# Substitutions in a minibinder against precorrin-2 dehydrogenase

The target is precorrin-2 dehydrogenase from Bacillota.

Target sequence: MMTPLLFNLKNKKALVVGGGKVAARRIVILLENGMQVIAVSPDFSEGIIKTENNQLTLIYASYHKDQLADIDLAVAATDNRALNGQIKKDCQAQKIWCNRVDDPDDSDFIFPSVIRRGDLTLSVCTEGASPFLTKQIVAELAEHYDDSYTEKTALLRLLRQAVLAGDGSPNEKTAELKALSRCSNAELRSKLGK

Starting binder sequence: SEEDREFRRRIREARRYFRRIRRRLRELESYTYEDEQMLRSIEYYLRYVERAKEDREEKLETAELMLNLAERLLREAEEADEERRQ

Computed backbone of the complex, before any changes:
Amino acid sequence: MMTPLLFNLKNKKALVVGGGKVAARRIVILLENGMQVIAVSPDFSEGIIKTENNQLTLIYASYHKDQLADIDLAVAATDNRALNGQIKKDCQAQKIWCNRVDDPDDSDFIFPSVIRRGDLTLSVCTEGASPFLTKQIVAELAEHYDDSYTEKTALLRLLRQAVLAGDGSPNEKTAELKALSRCSNAELRSKLGK
Amino acid sequence: SEEDREFRRRIREARRYFRRIRRRLRELESYTYEDEQMLRSIEYYLRYVERAKEDREEKLETAELMLNLAERLLREAEEADEERRQ
């Protein structure tokens, strides 16, 4: 069973082996999390080549295990299952966590579906049992927890600081924070101006 | 347009104000993880406002309110640090 954890990956290094569509999707996710990404493939899809990010390095080459030096995470995203397995074995030998795109059960971590609304993160995973159910649940959550939560979480963050800085007892502060969580954005904005 | 230029001017002012608050807050003896999270939330919200195509004025006013509250909390933290030095 996979354990959900949140990692701070800013400025850590990832190696992505592969140059196709799946590799492209993984590269985008890793860059959005602030990682330095080294992608290795003899050839890269147009989407990868057109990615403009100073934290992305493209290496036009075949995979070699020496490329794992100083890597925090690896993604084996080739169309060659035997190669993906070998990358996983090489990672294991060097104590590097590896995701095999073709075999979640042989992966140290997986990429769930994610919704972000400012400080709110929602993640959905069925461990491959049903990608269609996963898409359905993601759509329902995204509609319910819409973009207004970007503002809501920012407002709550600021008002929390004010409550904690105030003179109330711990119980009074807890009660106030709970009450704030029930407020509309309009109510929170009004309290912010005071 | 005139409205776009004014909006961008106010965004630049809000970002300058944020940077001053961030600098002062990070220099406090009492600077905490909660303070860092507050700064990050304000920065995310400022980027959200900058990209906004609808309700830009309301969103910008909200960002300005967030900055004013952050400065009030900063002043209180500066006073607390001063009292501890005494």

All structures and effects on binding described here are computed rather than measured.

## The helix 2 tyrosines and the face of helix 3

Step 1 makes the substitution Y48->Q in binder helix 2, where the tyrosine rests against target T150. Predicted binding is essentially unchanged, and the starting design remains the parent, the best design so far on which the next variant is built. Q48 keeps that contact and hydrogen-bonds to the backbone of target D147, but losses elsewhere, including the hydrogen bond from binder Y45 to target E151, may cancel the gain.

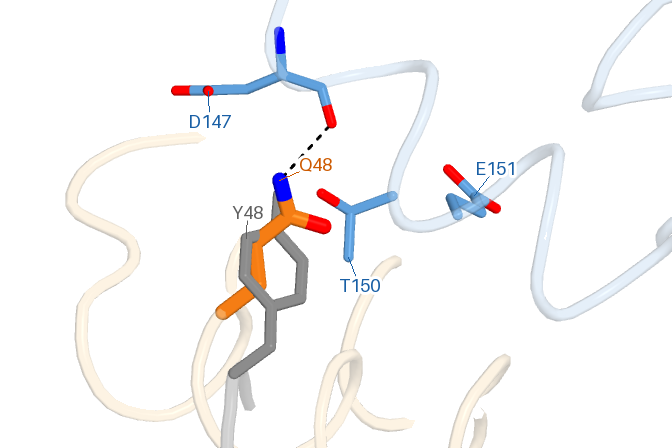
Y48->Q beside target D147, T150 and E151, with the old side chain in gray, the new one in orange and target residues in blue. These views use one predicted model apiece and draw its polar contacts as dashes; the text counts only contacts that most of the models share.

Step 2 combines T62->V and L69->H in helix 3. T62 hydrogen-bonds to target R189, while L69 lies against target L158, A162 and L192. The variant is predicted to bind more tightly and becomes the parent. V62 contacts target E151 and R189, H69 retains target L158 and L192, and binder R72 gains a hydrogen bond to the backbone of target L192. Valine may suit the aliphatic stems of the charged side chains, although neither substitution can be credited separately.

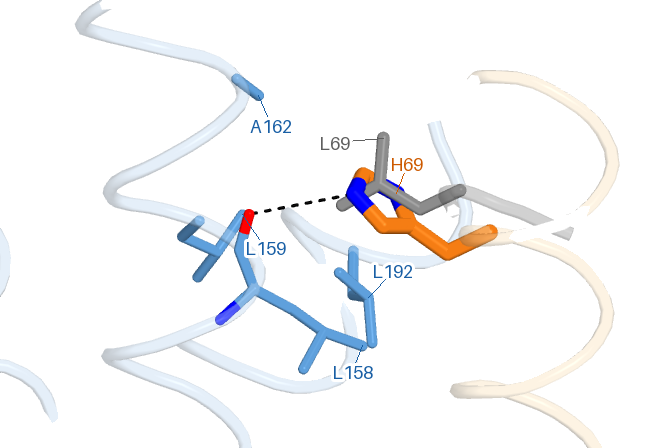
L69->H near target L158, L159, A162 and L192.

In step 3, Y45->F removes the hydroxyl from a helix 2 ring that touches target T150 and E151. This is predicted to diminish binding, so the parent stays. F45 keeps only target E151, and the hydrogen bonds from binder D35 and R72 disappear, suggesting that the interface sits less well overall.

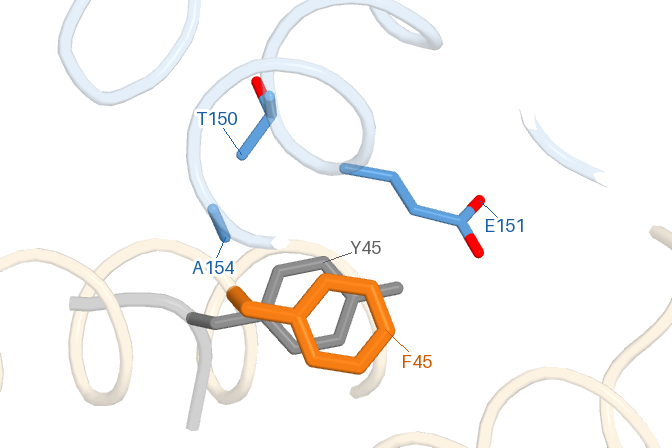
Y45->F beside target T150, E151 and A154.

Step 4 replaces the same ring through Y45->H and adds L73->A in helix 3, where the leucine only grazes target Q161. The pair is predicted to bind more weakly and is dropped. H45 contacts target E151 but not T150, and A73 has no lasting partner. Losing target T150 again may matter, but the two effects cannot be separated.

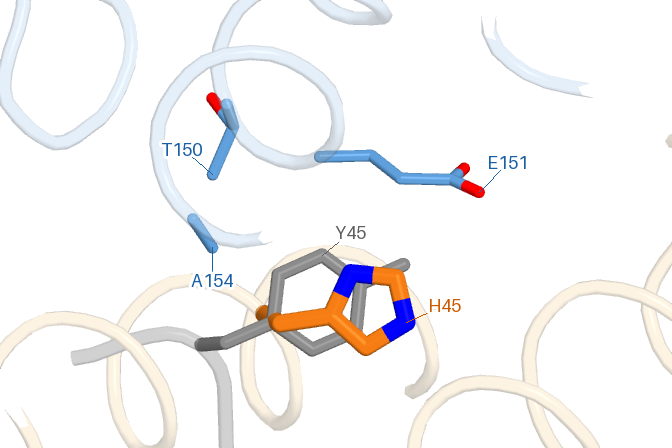
Y45->H beside target T150, E151 and A154.

## The polar rim and the hydrophobic center

Step 5 introduces E58->S and H69->N in helix 3. E58 forms a salt bridge with target R189, and H69 leans on target L158 and L192. Together the substitutions are predicted to diminish binding sharply, and the parent is retained. S58 makes no stable contact, and N69 reaches only target L192. The shorter side chains probably give up both charge pairing and buried surface.

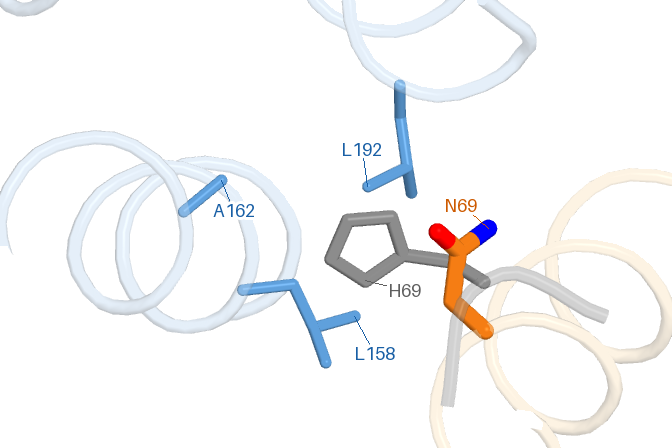
H69->N near target L158, A162 and L192.

Step 6 makes D35->N and Y44->N in helix 2, where D35 hydrogen-bonds to target Q161 and Y44 covers target G118. The variant is predicted to bind about as well as the parent and is not adopted. N35 only brushes target Q161 and N44 has no steady partner, which suggests that the original contacts contribute little here.

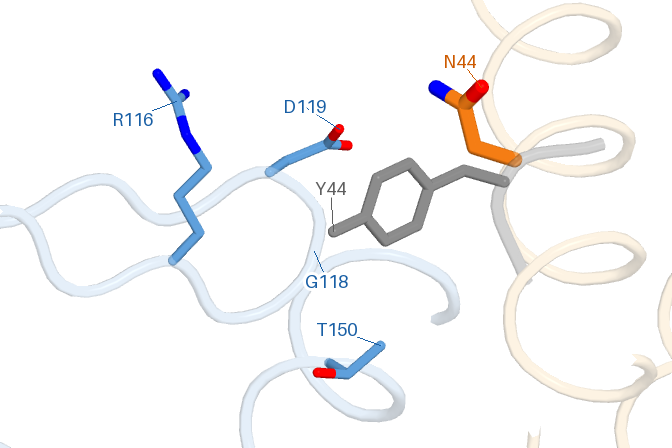
Y44->N near target R116, G118, D119 and T150.

Step 7 tests M66->F in helix 3, where the methionine sits on the hydrophobic patch of target A154, L155 and L158. Predicted binding holds level, leaving the parent in place. F66 touches the same residues, so the patch appears to accept either large nonpolar side chain.

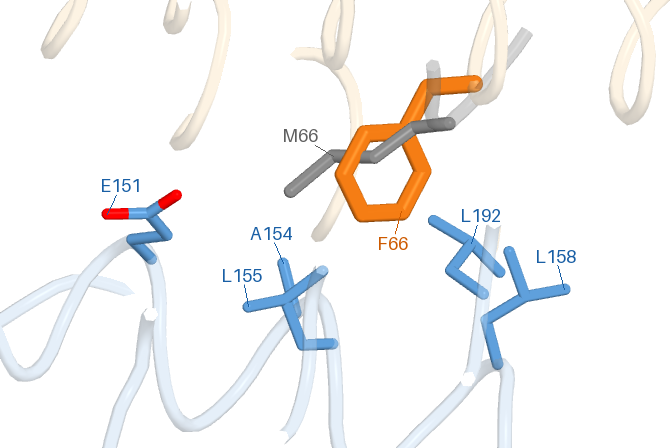
M66->F among target E151, A154, L155, L158 and L192.

Step 8 pairs Y45->I with Y48->R. Both tyrosines contact target T150, with Y45 also reaching target E151 and Y48 target D147. The variant is predicted to bind far more weakly and is discarded. Its complex cannot be modelled reliably, so no new contacts can be assigned. Removing both rings may take away a broad surface that seats helix 2.

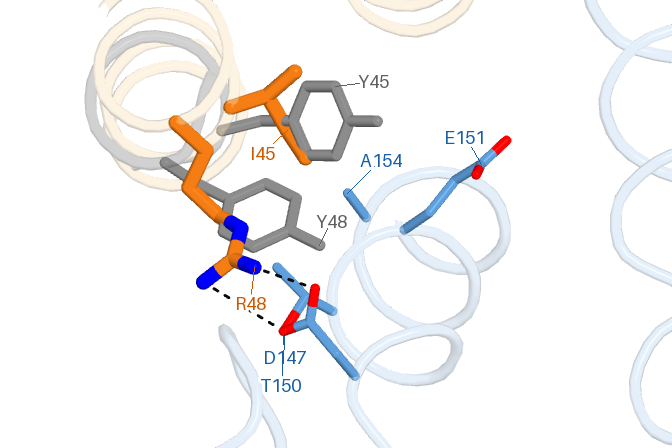
Y45->I and Y48->R with target D147, T150, E151 and A154.

Step 9 revisits M66->F on the hydrophobic patch, now with L73->V, whose leucine lies at the edge of contact with target Q161. This combination is predicted to boost binding and becomes the parent. F66 reaches target L192 as well as A154, L155 and L158, while V73 remains marginal. The comparison with step 7 points to L73->V as the deciding difference when F66 is present, perhaps because it lets the ring settle more fully.

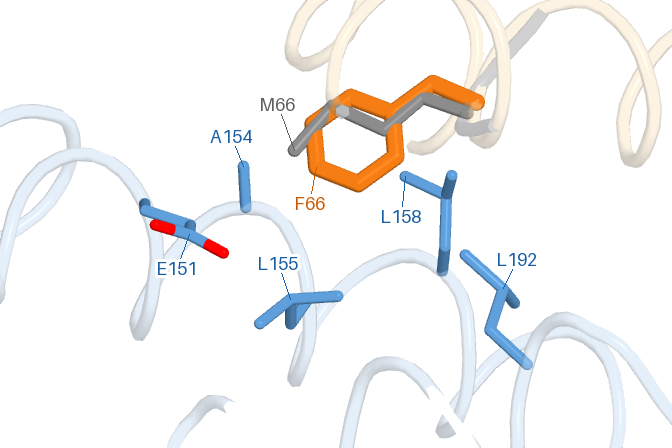
M66->F with target E151, A154, L155, L158 and L192.

Step 10 makes K59->Y and V62->H in helix 3. K59 scarcely reaches target D147, whereas V62 rests against target E151 and R189. The pair is predicted to diminish binding greatly and is not kept. No dependable binding geometry emerges. Crowding by the bulky rings is plausible, but there are no contacts to confirm it.

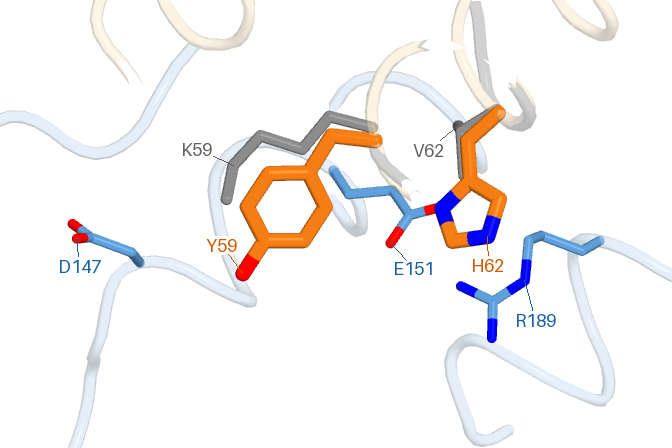
K59->Y and V62->H with target D147, E151 and R189.

Step 11 combines M38->L in helix 2 with F66->N. M38 touches target L158 and Q161, and F66 spans the hydrophobic patch. The variant is predicted to bind much more weakly, so the parent stands. Again the binder cannot be placed with confidence. A small polar amide probably covers the nonpolar patch poorly, though M38->L may share responsibility.

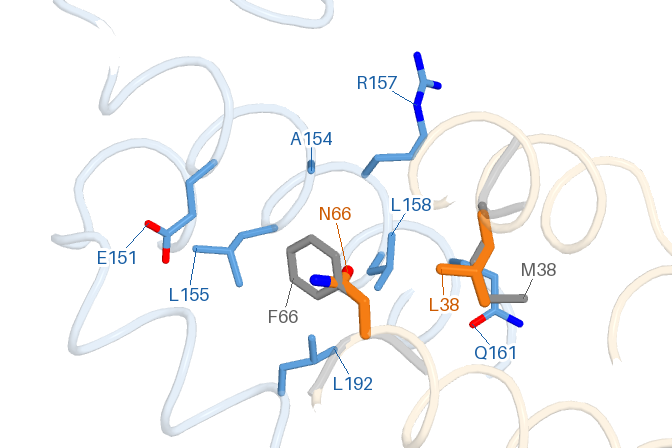
F66->N and M38->L, with the variant laid onto the parent's pose, near target A154, L155, L158, Q161 and L192.

## Contacts along the target helix from T150 to Q161

Step 12 introduces Q37->L, at a helix 2 residue lying along target R157, and V62->N, at the contact with target E151 and R189. These substitutions are predicted to diminish binding, and neither is carried forward. L37 still touches target R157 and N62 hydrogen-bonds to target E151, but the salt bridge from binder E58 to target R189 is lost. Binder R40 pairs with target D119 while approaching the like charge of target R157. The new polar contacts apparently fail to repay the losses.

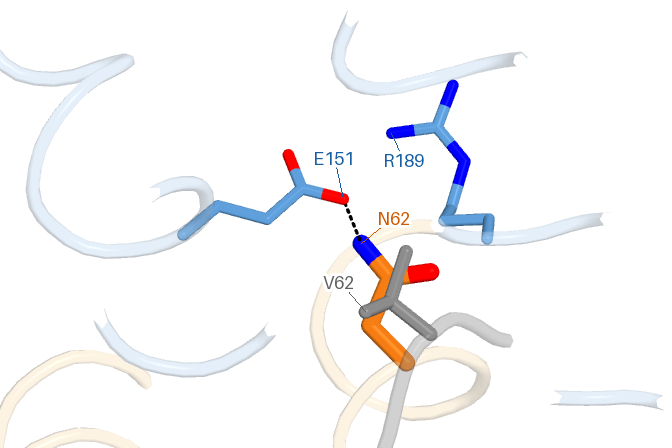
V62->N near target E151 and R189.

In step 13, Y45->W enlarges the ring facing target T150 and E151. No appreciable change in binding is predicted, and the parent is kept. W45 preserves both contacts, suggesting that this site has room for a larger aromatic group but gains little from it.

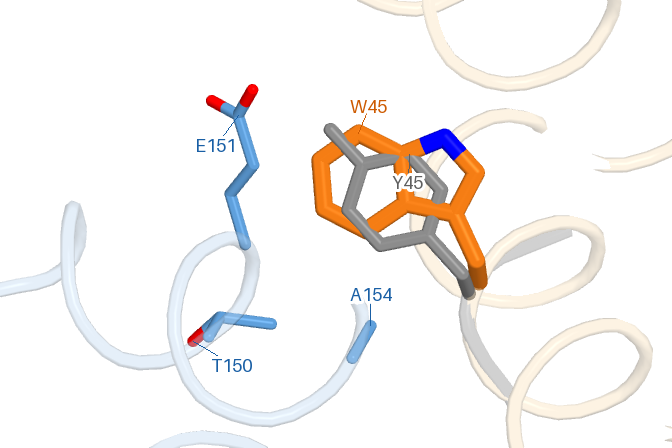
Y45->W beside target T150, E151 and A154.

Step 14 joins M38->L with H69->L. M38 contacts target L158 and Q161, while H69 touches target L158 and L192 and, in this parent, hydrogen-bonds to target Q161. The variant is predicted to bind far more weakly and is set aside. The binder shifts, leaving L38 only skimming target R157 and Q161, and L69 touching target L158 alone. Branched leucine may lack methionine's flexible reach at position 38, consistent with step 11, but M38->L is not isolated in either step.

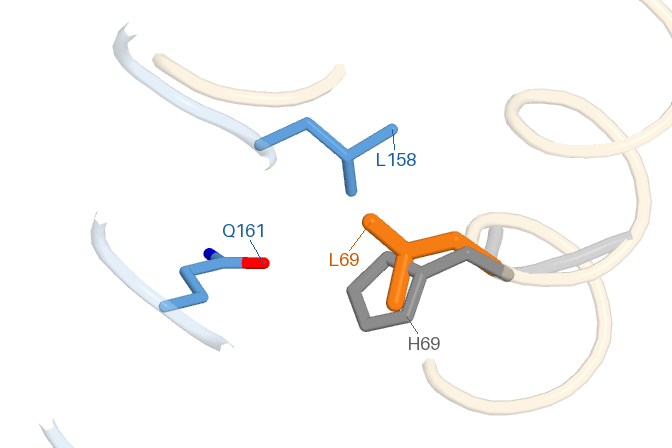
H69->L, with the old binder laid onto the new pose, near target L158 and Q161.

Step 15 applies Y45->F to the current parent, whose tyrosine still lies against target T150 and E151. Here the substitution is predicted to boost binding, and the variant becomes the parent. Unlike in step 3, F45 holds both contacts, and binder S41 gains a hydrogen bond to target R157. The two parents differ only by M66->F and L73->V, which may position the binder so that a ring without the hydroxyl fits better.

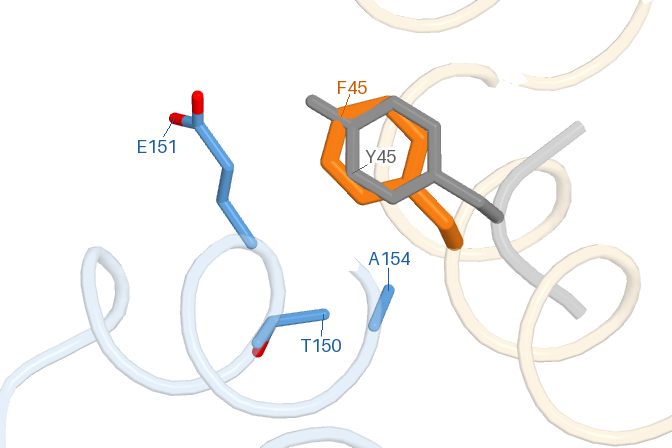
Y45->F with target T150, E151 and A154.

Step 16 returns to Y48->Q, with the tyrosine now resting on target D147 and T150. The variant is predicted to bind more weakly, so Y48 stays. Q48 hydrogen-bonds to target T150 and the backbone of D147, but binder D35 and H69 lose their hydrogen bonds to target Q161. As in step 1, local gains accompany losses elsewhere, which here seem to outweigh them.

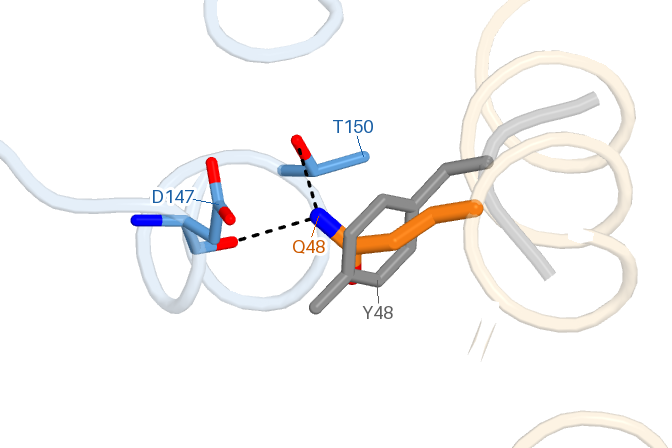
Y48->Q beside target D147 and T150.

Step 17 makes Q37->Y and M38->Y, where Q37 contacts target R157 and M38 contacts target L158 and Q161. The pair is predicted to diminish binding severely, and the parent is unchanged. The tyrosines keep those partners, but binder H69 loses target L158, and neither binder D35 nor H69 still hydrogen-bonds to target Q161. The added bulk may push neighboring side chains away from the target.

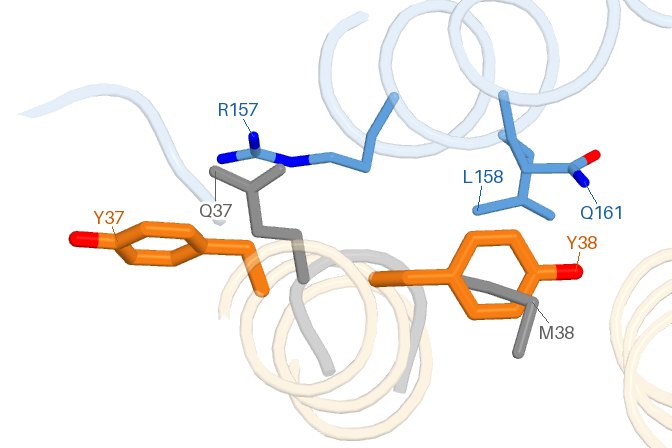
Q37->Y and M38->Y near target R157, L158 and Q161.

## The interface as a whole

The best design is the step 15 variant, which carries Y45->F, T62->V, M66->F, L69->H and L73->V. It is predicted to bind far more tightly than the starting design, and its interface is modelled with confidence.

Final binder sequence: SEEDREFRRRIREARRYFRRIRRRLRELESYTYEDEQMLRSIEYFLRYVERAKEDREEKLEVAELFLNHAERVLREAEEADEERRQ

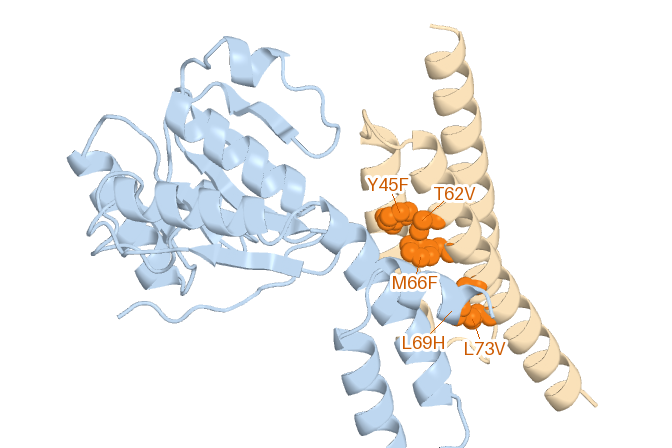
The final complex, with the target in pale blue, the binder in pale orange and side chains that differ from the start as orange spheres.

The predictions favor a nonpolar center over target A154, L155, L158 and L192, supplied by binder M38, I42, L65 and F66. Position 66 accepts methionine or phenylalanine, with the latter doing best alongside V73. Binder H69 suits the border, where it can both touch the target's leucines and hydrogen-bond to target Q161. Near target T150, the predictions favor aromatic rings at binder positions 45 and 48, with the choice between tyrosine and phenylalanine at 45 depending on helix 3. At the rim, they favor a compact V62 beside the salt bridge from binder E58 to target R189, and the final model has binder S41 hydrogen-bonded to target D119 and R157.

The predictions disfavor removing both rings at 45 and 48, placing a small polar residue at 66, replacing M38 with leucine or tyrosine, putting histidine or asparagine at 62, and shortening E58 and H69 together. These warnings all come from paired substitutions, so the cost of each single change remains uncertain. An added hydrogen bond is no assurance of tighter predicted binding when contacts elsewhere are lost.